# Design review: a minibinder against Mycoplasmatota dihydrofolate reductase

Target, dihydrofolate reductase: MVISILAMGKNNLIGKGDDLPWYVKEDFDFYRQETKNHDILVGKNTFFTLPESLQKWSKIFIITDDKSFKYEKENVKTINDFSSLIKEYKDHPTKHLYVSGGYTLYKSIVNDCDELIISFIKGEHSGDVFLNELKWDKFTEVSSEDKGKFIVKKYKKIK

Starting binder, 63 residues: SEKVQKLFREVRRLVLKKLKEGKVLTQEQIDAATEFLGSRQYDLPEEVVKKKHEKVMKILRKN

Folding the sequences together gives this model.
Amino acid sequence: MVISILAMGKNNLIGKGDDLPWYVKEDFDFYRQETKNHDILVGKNTFFTLPESLQKWSKIFIITDDKSFKYEKENVKTINDFSSLIKEYKDHPTKHLYVSGGYTLYKSIVNDCDELIISFIKGEHSGDVFLNELKWDKFTEVSSEDKGKFIVKKYKKIK
Amino acid sequence: SEKVQKLFREVRRLVLKKLKEGKVLTQEQIDAATEFLGSRQYDLPEEVVKKKHEKVMKILRKN
């Protein structure tokens, strides 16, 4: 499956400049657990926000059109087109592809994902990056769990 | 702490500035940056973060 995973504040808030509007360690722990033994698609800038330990258990695909960005390790690849990758993971027998942001990547693909996993961060936060392109009416909520500092909701795409 | 968060912001902003300017980051620079920024999750003591910050900044400034 292809799954978008993200944290969100009120009014579809996902970022503050090049930063997150919040620091919630427990959401990083949730992200690691959720993506463990699965694979990750992420933009170049957001890659530098991910826990480095993910490379031990997951393949990480860095999507960028910056030809000067060259980074490759055993479990990390740089790619310039994700369409063949999405096709591979849609029907993958054992692995999911976790679309992990940033805004430009979510804008391109969030509405075409099979599932969404959204951590709704509690409280008032300020920022300037909003994912208003998410079409909520294309998805149905299938679970909700209060984790104290945030609420995790899982959504399936309406077929 | 605010001092620790400032050190993480400084490194990330420098990396993103270099990428925005089209500069080529070496594999050593990317490795050092991701290791330092990923260490945020461990809530390391300020003194440890300061030492790691100095090391990563030297590596990032090589170009």
């Amino acid at each position: 499956m292809v799954i978008s995973i993200l944290a969100m504040g009120k009014n579809n808030l996902i970022g503050k400049g090049d930063d997150l509007p919040w620091y919630v360690k427990e959401d990083f722990d949730f992200y690691r657990q959720e993506t463990k033994n699965h694979d990750i698609l992420v933009g170049k800038n957001t890659f530098f926000t991910l826990p480095e330990s993910l490379q031990k258990w997951s393949k990480i695909f860095i999507i960028t059109d910056d030809k000067s960005f060259k980074y490759e390790k055993e479990n990390v690849k740089t790619i310039n087109d994700f369409s063949s990758l999405i096709k591979e993971y849609k029907d993958h027998p054992t692995k999911h592809l976790y679309v992990s942001g940033g805004y430009t990547l979510y804008k391109s693909i969030v509405n075409d994902c099979d599932e969404l996993i959204i951590s709704f961060i509690k409280g008032e936060h300020s920022g300037d990056v909003f994912l208003n392109e998410l079409k909520w009416d294309k998805f149905t909520e299938v679970s909700s769990e209060d984790k104290g500092k945030f609420i995790v909701k899982k959504y399936k795409k309406i077929k | 702490s605010e001092k620790v968060q400032k050190l993480f912001r400084e490194v990330r902003r420098l990396v993103l500035k270099k990428l925005k300017e089209g500069k080529v980051l070496t594999q050593e620079q990317i490795d050092a940056a991701t290791e330092f920024l990923g260490s945020r999750q461990y809530d390391l003591p300020e003194e440890v973060v300061k030492k790691k910050h100095e090391k990563v900044m030297k590596i990032l400034r090589k170009n």

The site centered on an aromatic patch formed by the target's F47, F48, F69 and Y71, flanked by charged residues including D18, D19, R32, E52 and K73. The starting binder met it with two helices: R12, V15, L16 and L19 on the first, and a face running from Q27 to Q41 on the second. All structures and binding outcomes here are computer predictions, not measurements.

Each variant was made from the best design so far, called the incumbent. Every change was to the binder.

## 1. Q27H and T34A

Built from the starting design, the variant with Q27H and T34A was the stronger predicted binder and became the incumbent. In helix 2, H27 kept glutamine's contact with target Y71 and its hydrogen bond to the target's E72 backbone, and also reached target K73. The smaller A34 still touched target F47 but no longer F48, while binder D31 settled against target Y71. Neither change could be credited separately.

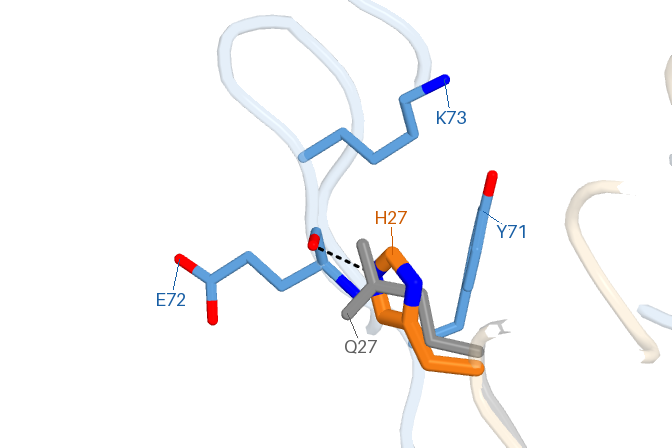
Q27H beside target Y71, E72 and K73, with the old side chain gray, the new one orange and target residues blue. Throughout, dashed lines are the polar contacts of just the one model drawn; some don't hold up in repeat predictions, and the text doesn't count them.

## 2. R12Y

For R12Y, the computed binding verdict was unfavorable. In helix 1, arginine had formed a salt bridge with target D19 and a hydrogen bond to the backbone of target D18. Tyrosine could not be placed reliably, but its lack of positive charge probably suited this acidic loop poorly.

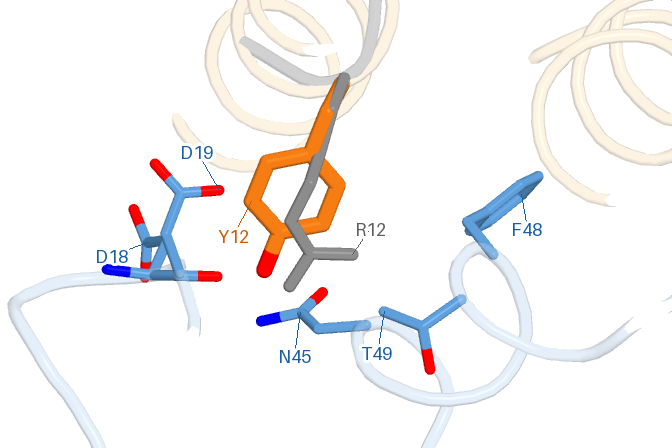
R12Y laid onto the earlier design's pose, near target D18, D19 and T49.

## 3. G22T

The G22T variant was dropped, as it was predicted to bind worse. This loop position only grazed target S68 with either residue, but binder K20 lost its salt bridge to target D18. Threonine may have restricted a turn that glycine allowed, disturbing the end of helix 1.

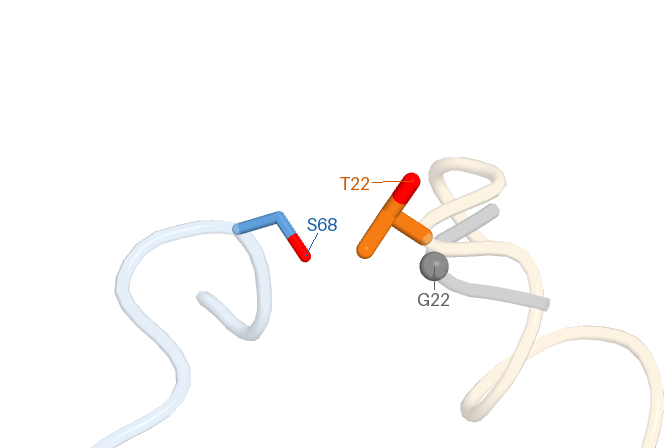
G22T beside target S68.

## 4. V15A and I30Q

After V15A and I30Q, the predicted affinity was far lower. Binder V15 had rested on target F48, and binder I30 on target F48, F69 and Y71. Neither replacement had a dependable placement. Shrinking one side chain and making the other polar plausibly weakened the hydrophobic cover from both helices.

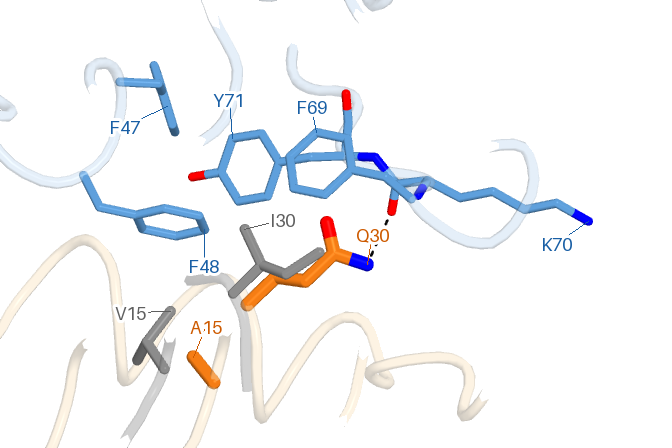
V15A and I30Q with target F47, F48, F69 and Y71.

## 5. R12Q

Compared with the incumbent, R12Q produced looser modelled binding, and the glutamine's position was uncertain. Glutamine can donate hydrogen bonds, but it is shorter than arginine and neutral, so losing the salt bridge to target D19 was a likely cost.

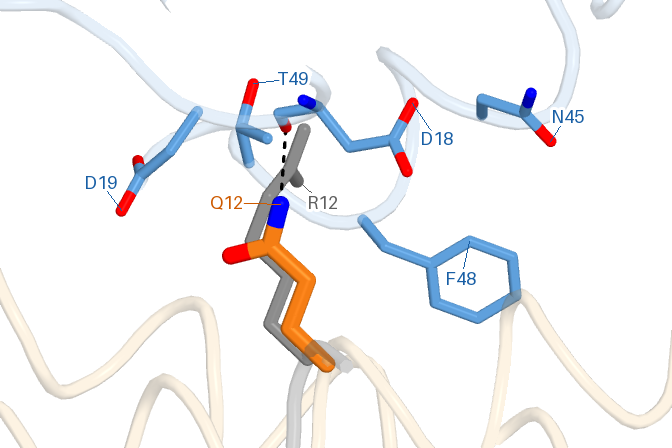
R12Q near target D18, D19 and T49.

## 6. I30S

I30S appeared to leave predicted affinity far lower. No reliable geometry emerged for serine, which is small and polar where isoleucine had spanned the rings of target F48, F69 and Y71. Made alone, this change suggested that nonpolar bulk at position 30 mattered, consistent with variant 4.

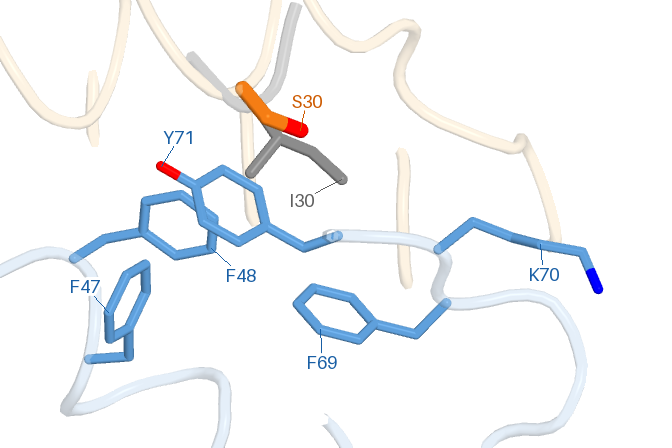
I30S among target F48, F69 and Y71.

## 7. D43E

The D43E variant was predicted to be neither stronger nor weaker than the incumbent, which stayed in place. Both acidic side chains lay against target K25 from a binder loop, and the extra methylene apparently made little difference.

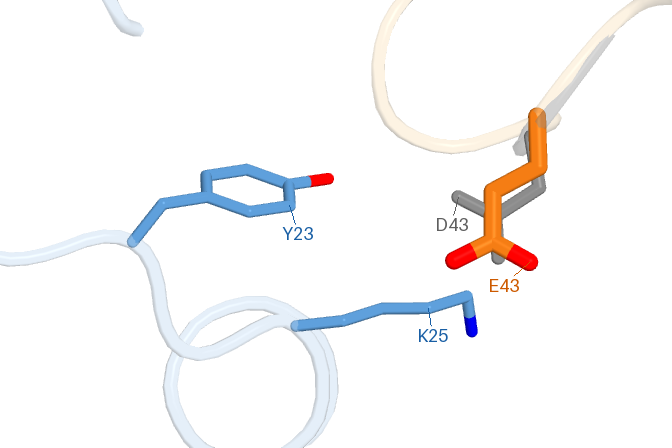
D43E with target Y23 and K25.

## 8. E35K

For E35K, the predicted binding verdict was favorable, and the change was carried forward. The helix 2 glutamate had sat near target E52, another negative charge. Lysine removed that pairing, although it approached the positive target K73.

Binder A34 gained contact with target F48, and binder Q41 exchanged its hydrogen bond to target R32 for bonds to the target backbone at E52 and S53. Binder R40 lost a backbone hydrogen bond to target Y23. The charge reversal may have helped the helix settle beside target E52.

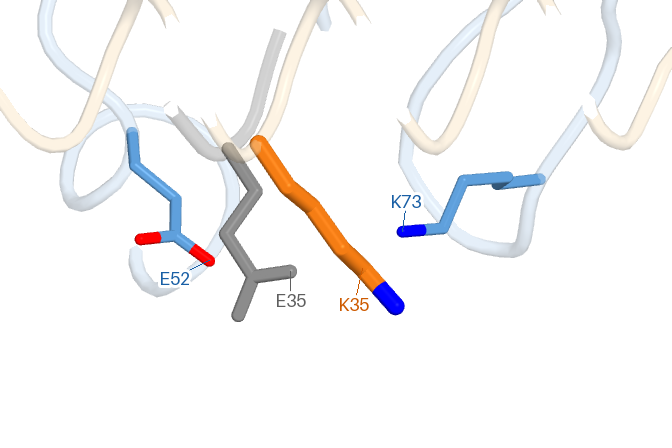
E35K with target E52 and K73.

## 9. V15I and L16A

The variant with V15I and L16A was discarded, with worse binding predicted. I15 kept valine's contact with target F48. Binder L16 had touched target D18 and N45, whereas alanine reached only D18. That shortening could explain the loss, though the bulkier I15 could also have contributed.

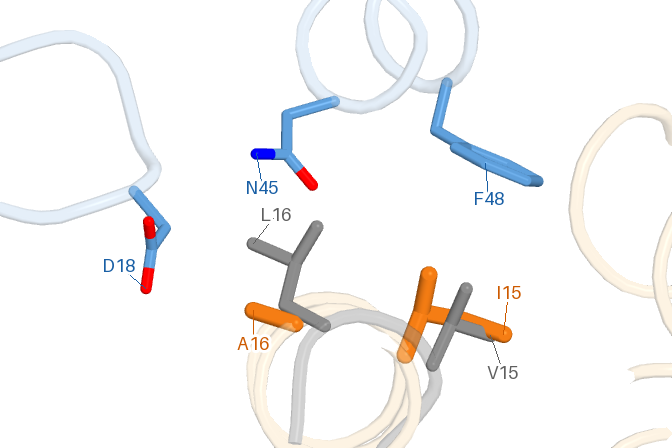
V15I and L16A with target D18, N45 and F48.

## 10. A33M and L37R

After A33M and L37R, the computed affinity was much lower. Both original residues had lain against target F48 from successive turns of helix 2, and neither replacement could be located with confidence. Crowding by methionine, a charge on a hydrophobic surface, or both may have been responsible.

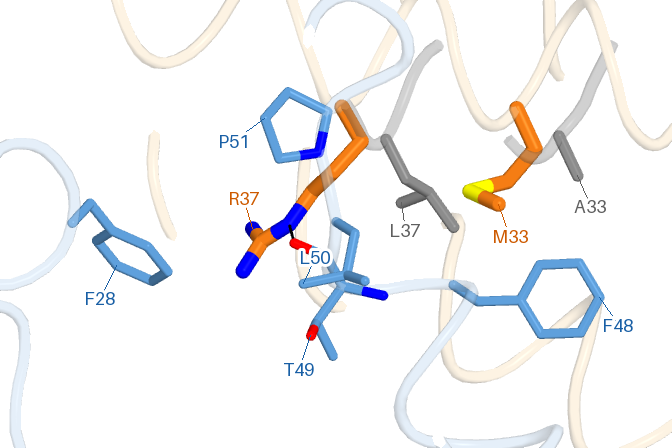
A33M and L37R near target F28, F48, L50 and P51.

## 11. R12K and V15M

Against the incumbent, R12K with V15M produced far looser predicted binding. Lysine retained arginine's contacts with target D18, D19 and T49, and methionine still touched target F48.

Farther away, binder G38 and Q41 lost hydrogen bonds to the target's E52 backbone, although the gains included a salt bridge from binder R40 to target D19. The longer methionine might have shifted the binder, but the local contacts did not explain the large loss, and neither change was tested alone.

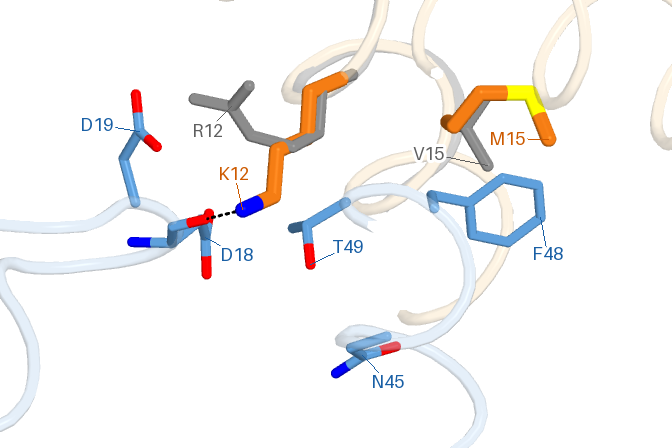
R12K and V15M with target D18, D19, F48 and T49.

## 12. L19H

L19H seemed to leave modelled affinity far lower. Like leucine, histidine contacted target K44 and F69 from helix 1. However, binder G38 and Q41 lost their bonds to the target's E52–S53 backbone, and Q41 returned to target R32. A flat, more polar ring may have seated the binder differently, with effects across the interface.

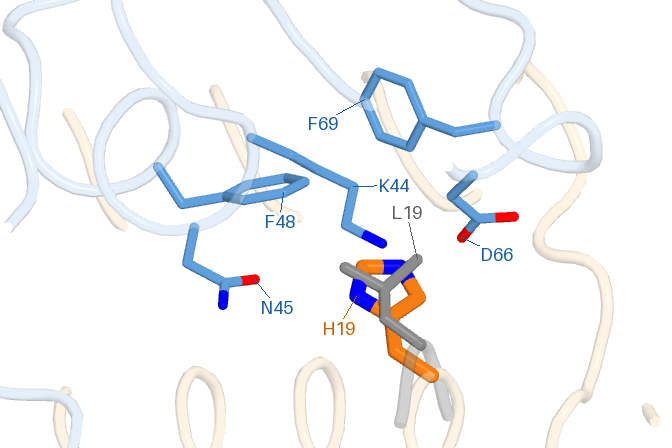
L19H beside target K44, F48 and F69.

## 13. K35M

Built from the incumbent, the K35M variant was by far the weaker predicted binder. Methionine removed the like-charge pairing with target K73 and leaned on target E52, which also gained a hydrogen bond from binder Y42. Yet binder Q41 lost its bonds to the target's E52 and S53 backbone. Together with variant 8, this suggested that positive charge at position 35 was useful, even without a direct salt bridge.

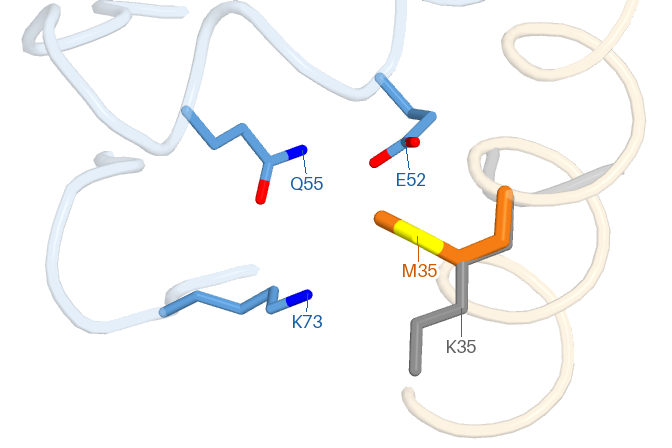
K35M with target E52, Q55 and K73.

## 14. A34L

For A34L, the modelled binding verdict was unfavorable. Leucine kept alanine's contacts with target F47 and F48 and added Y71. However, binder A33 left target F48, and binder G38 lost its backbone hydrogen bond with target E52. The larger side chain probably propped helix 2 away from the surface.

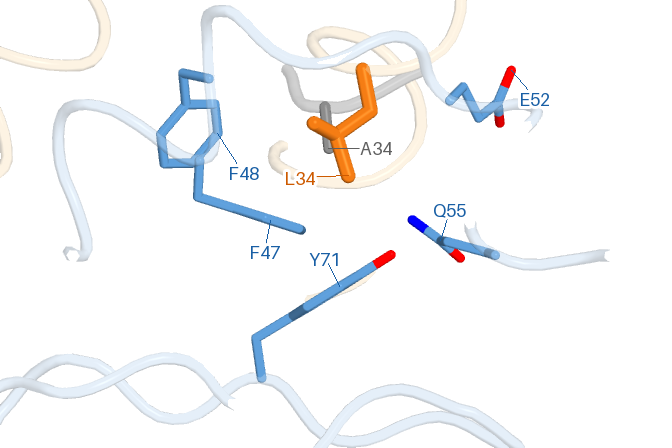
A34L among target F47, F48, E52 and Y71.

## 15. H27R

The H27R variant was set aside, as it was expected to bind worse. Histidine had rested on target Y71 and bonded to the target's E72 backbone, while arginine only brushed that loop. Binder Q41 also switched from the target's E52–S53 backbone to its R32. A long, positive side chain may have fitted poorly so near target K73.

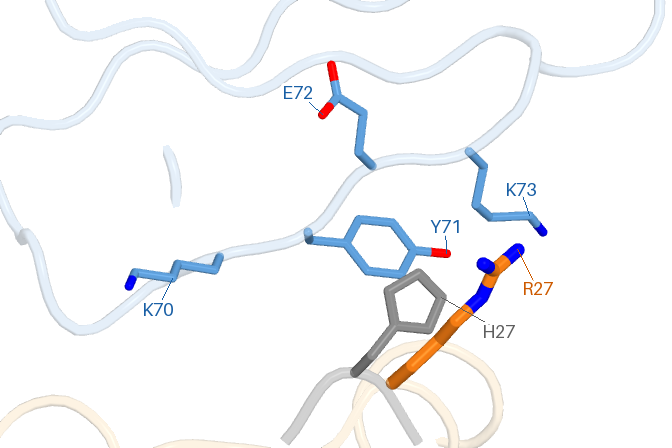
H27R beside target Y71, E72 and K73.

## 16. L19K and R40L

After L19K and R40L, the expected affinity was far lower. Binder L19 had contacted target K44 and F69, and binder R40 had lain against target Y23. The placement of both new residues was unresolved. Lysine may have been repelled by target K44, but any such effect could not be separated from that of R40L.

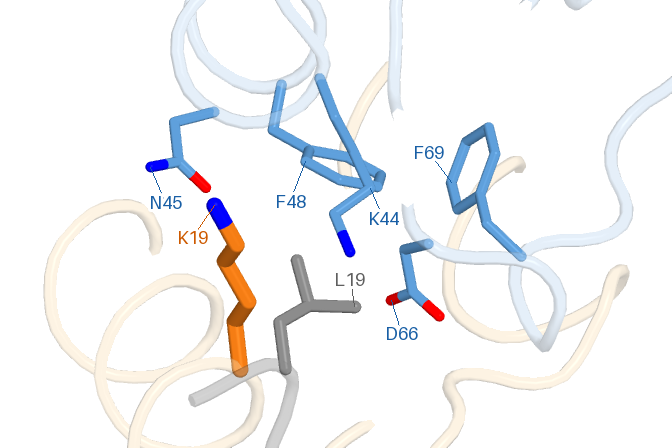
L19K near target K44, F48 and F69.

## 17. R12N

Relative to the incumbent, R12N gave looser computed binding. Asparagine only skimmed target D18, D19 and F48, losing arginine's hydrogen bond, salt bridge and contact with target T49. Like the earlier neutral replacements, it pointed to a need for both reach and charge.

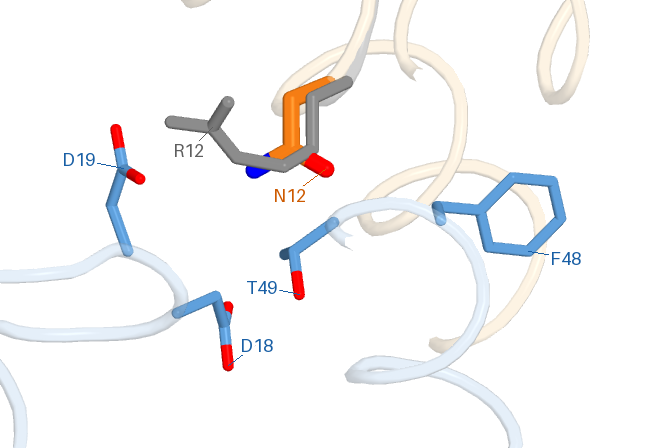
R12N with target D18, D19, F48 and T49.

## 18. Q41E

Q41E appeared to leave predicted affinity higher, and this variant became the incumbent. In helix 2, glutamate kept glutamine's contact with target P51 and its hydrogen bonds to the target's E52–S53 backbone and S53 side chain. It also added a salt bridge to target R32. Glutamine had tended to alternate between that arginine and the backbone, so holding both at once probably explained the gain.

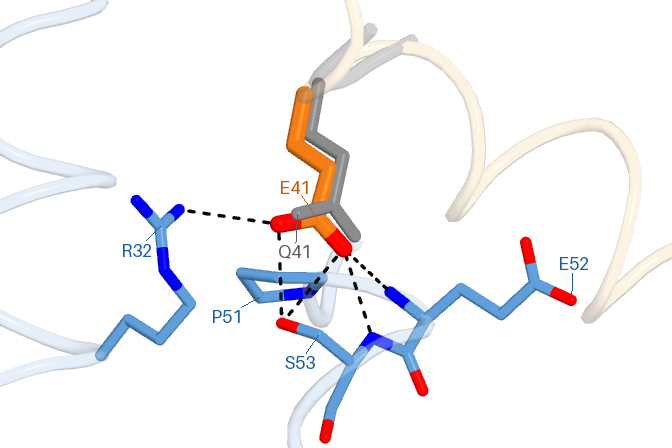
Q41E with target R32, P51, E52 and S53.

## 19. R12V

Made from the new incumbent, the R12V variant was a much weaker binder in the prediction and was not kept. Valine's placement was unreliable, but a short, nonpolar side chain could not reproduce arginine's bonds to target D18 and D19. Its poor helix-forming tendency may have added to the cost.

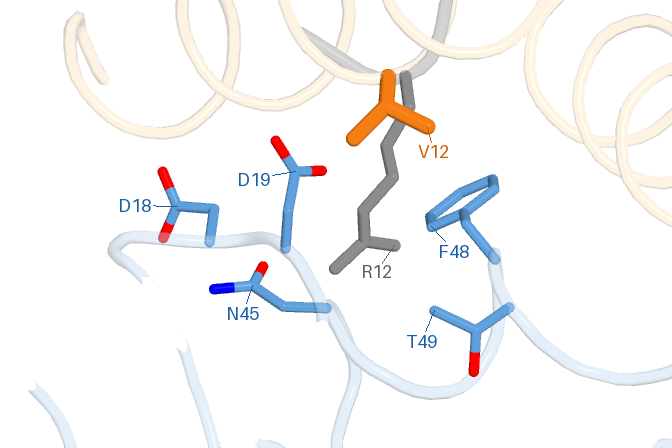
R12V laid onto the earlier design's pose, near target D18, D19 and T49.

## The final design and what the target favors

The best design carried Q27H, T34A, E35K and Q41E. It was predicted to bind far better than the start, with a confidently modelled interface.

Final binder: SEKVQKLFREVRRLVLKKLKEGKVLTHEQIDAAAKFLGSREYDLPEEVVKKKHEKVMKILRKN

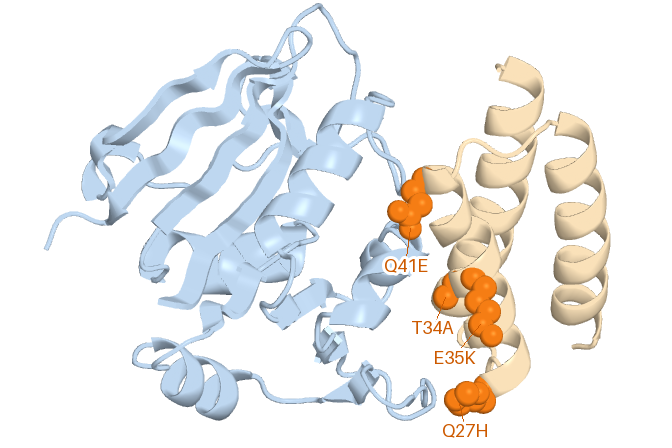
The whole final complex, with the target pale blue, the binder pale orange and side chains that differ from the start as orange spheres.

The predictions favored a closely fitted hydrophobic face over the target's aromatic patch, supplied by binder V15, L19, I30, A33, A34 and L37. Single changes supported leucine at 19, isoleucine at 30 and a small residue at 34. Evidence for positions 15, 16, 33 and 37 came only from paired changes.

Around that face, they favored binder arginine at 12 for the target's D18–D19 loop, histidine at 27 beside target Y71 and E72, lysine at 35 for the surface around target E52, and glutamate at 41 between target R32 and the E52–S53 backbone. Binder position 43 accepted either acidic residue.

They argued against neutral residues at binder position 12, polar ones at 19 or 30, threonine at 22, arginine at 27, added bulk at 34, and glutamate or methionine at 35. Several variants with weaker predicted binding kept their local contacts while losing hydrogen bonds to the target's E52–S53 backbone, which makes those bonds worth checking after any change.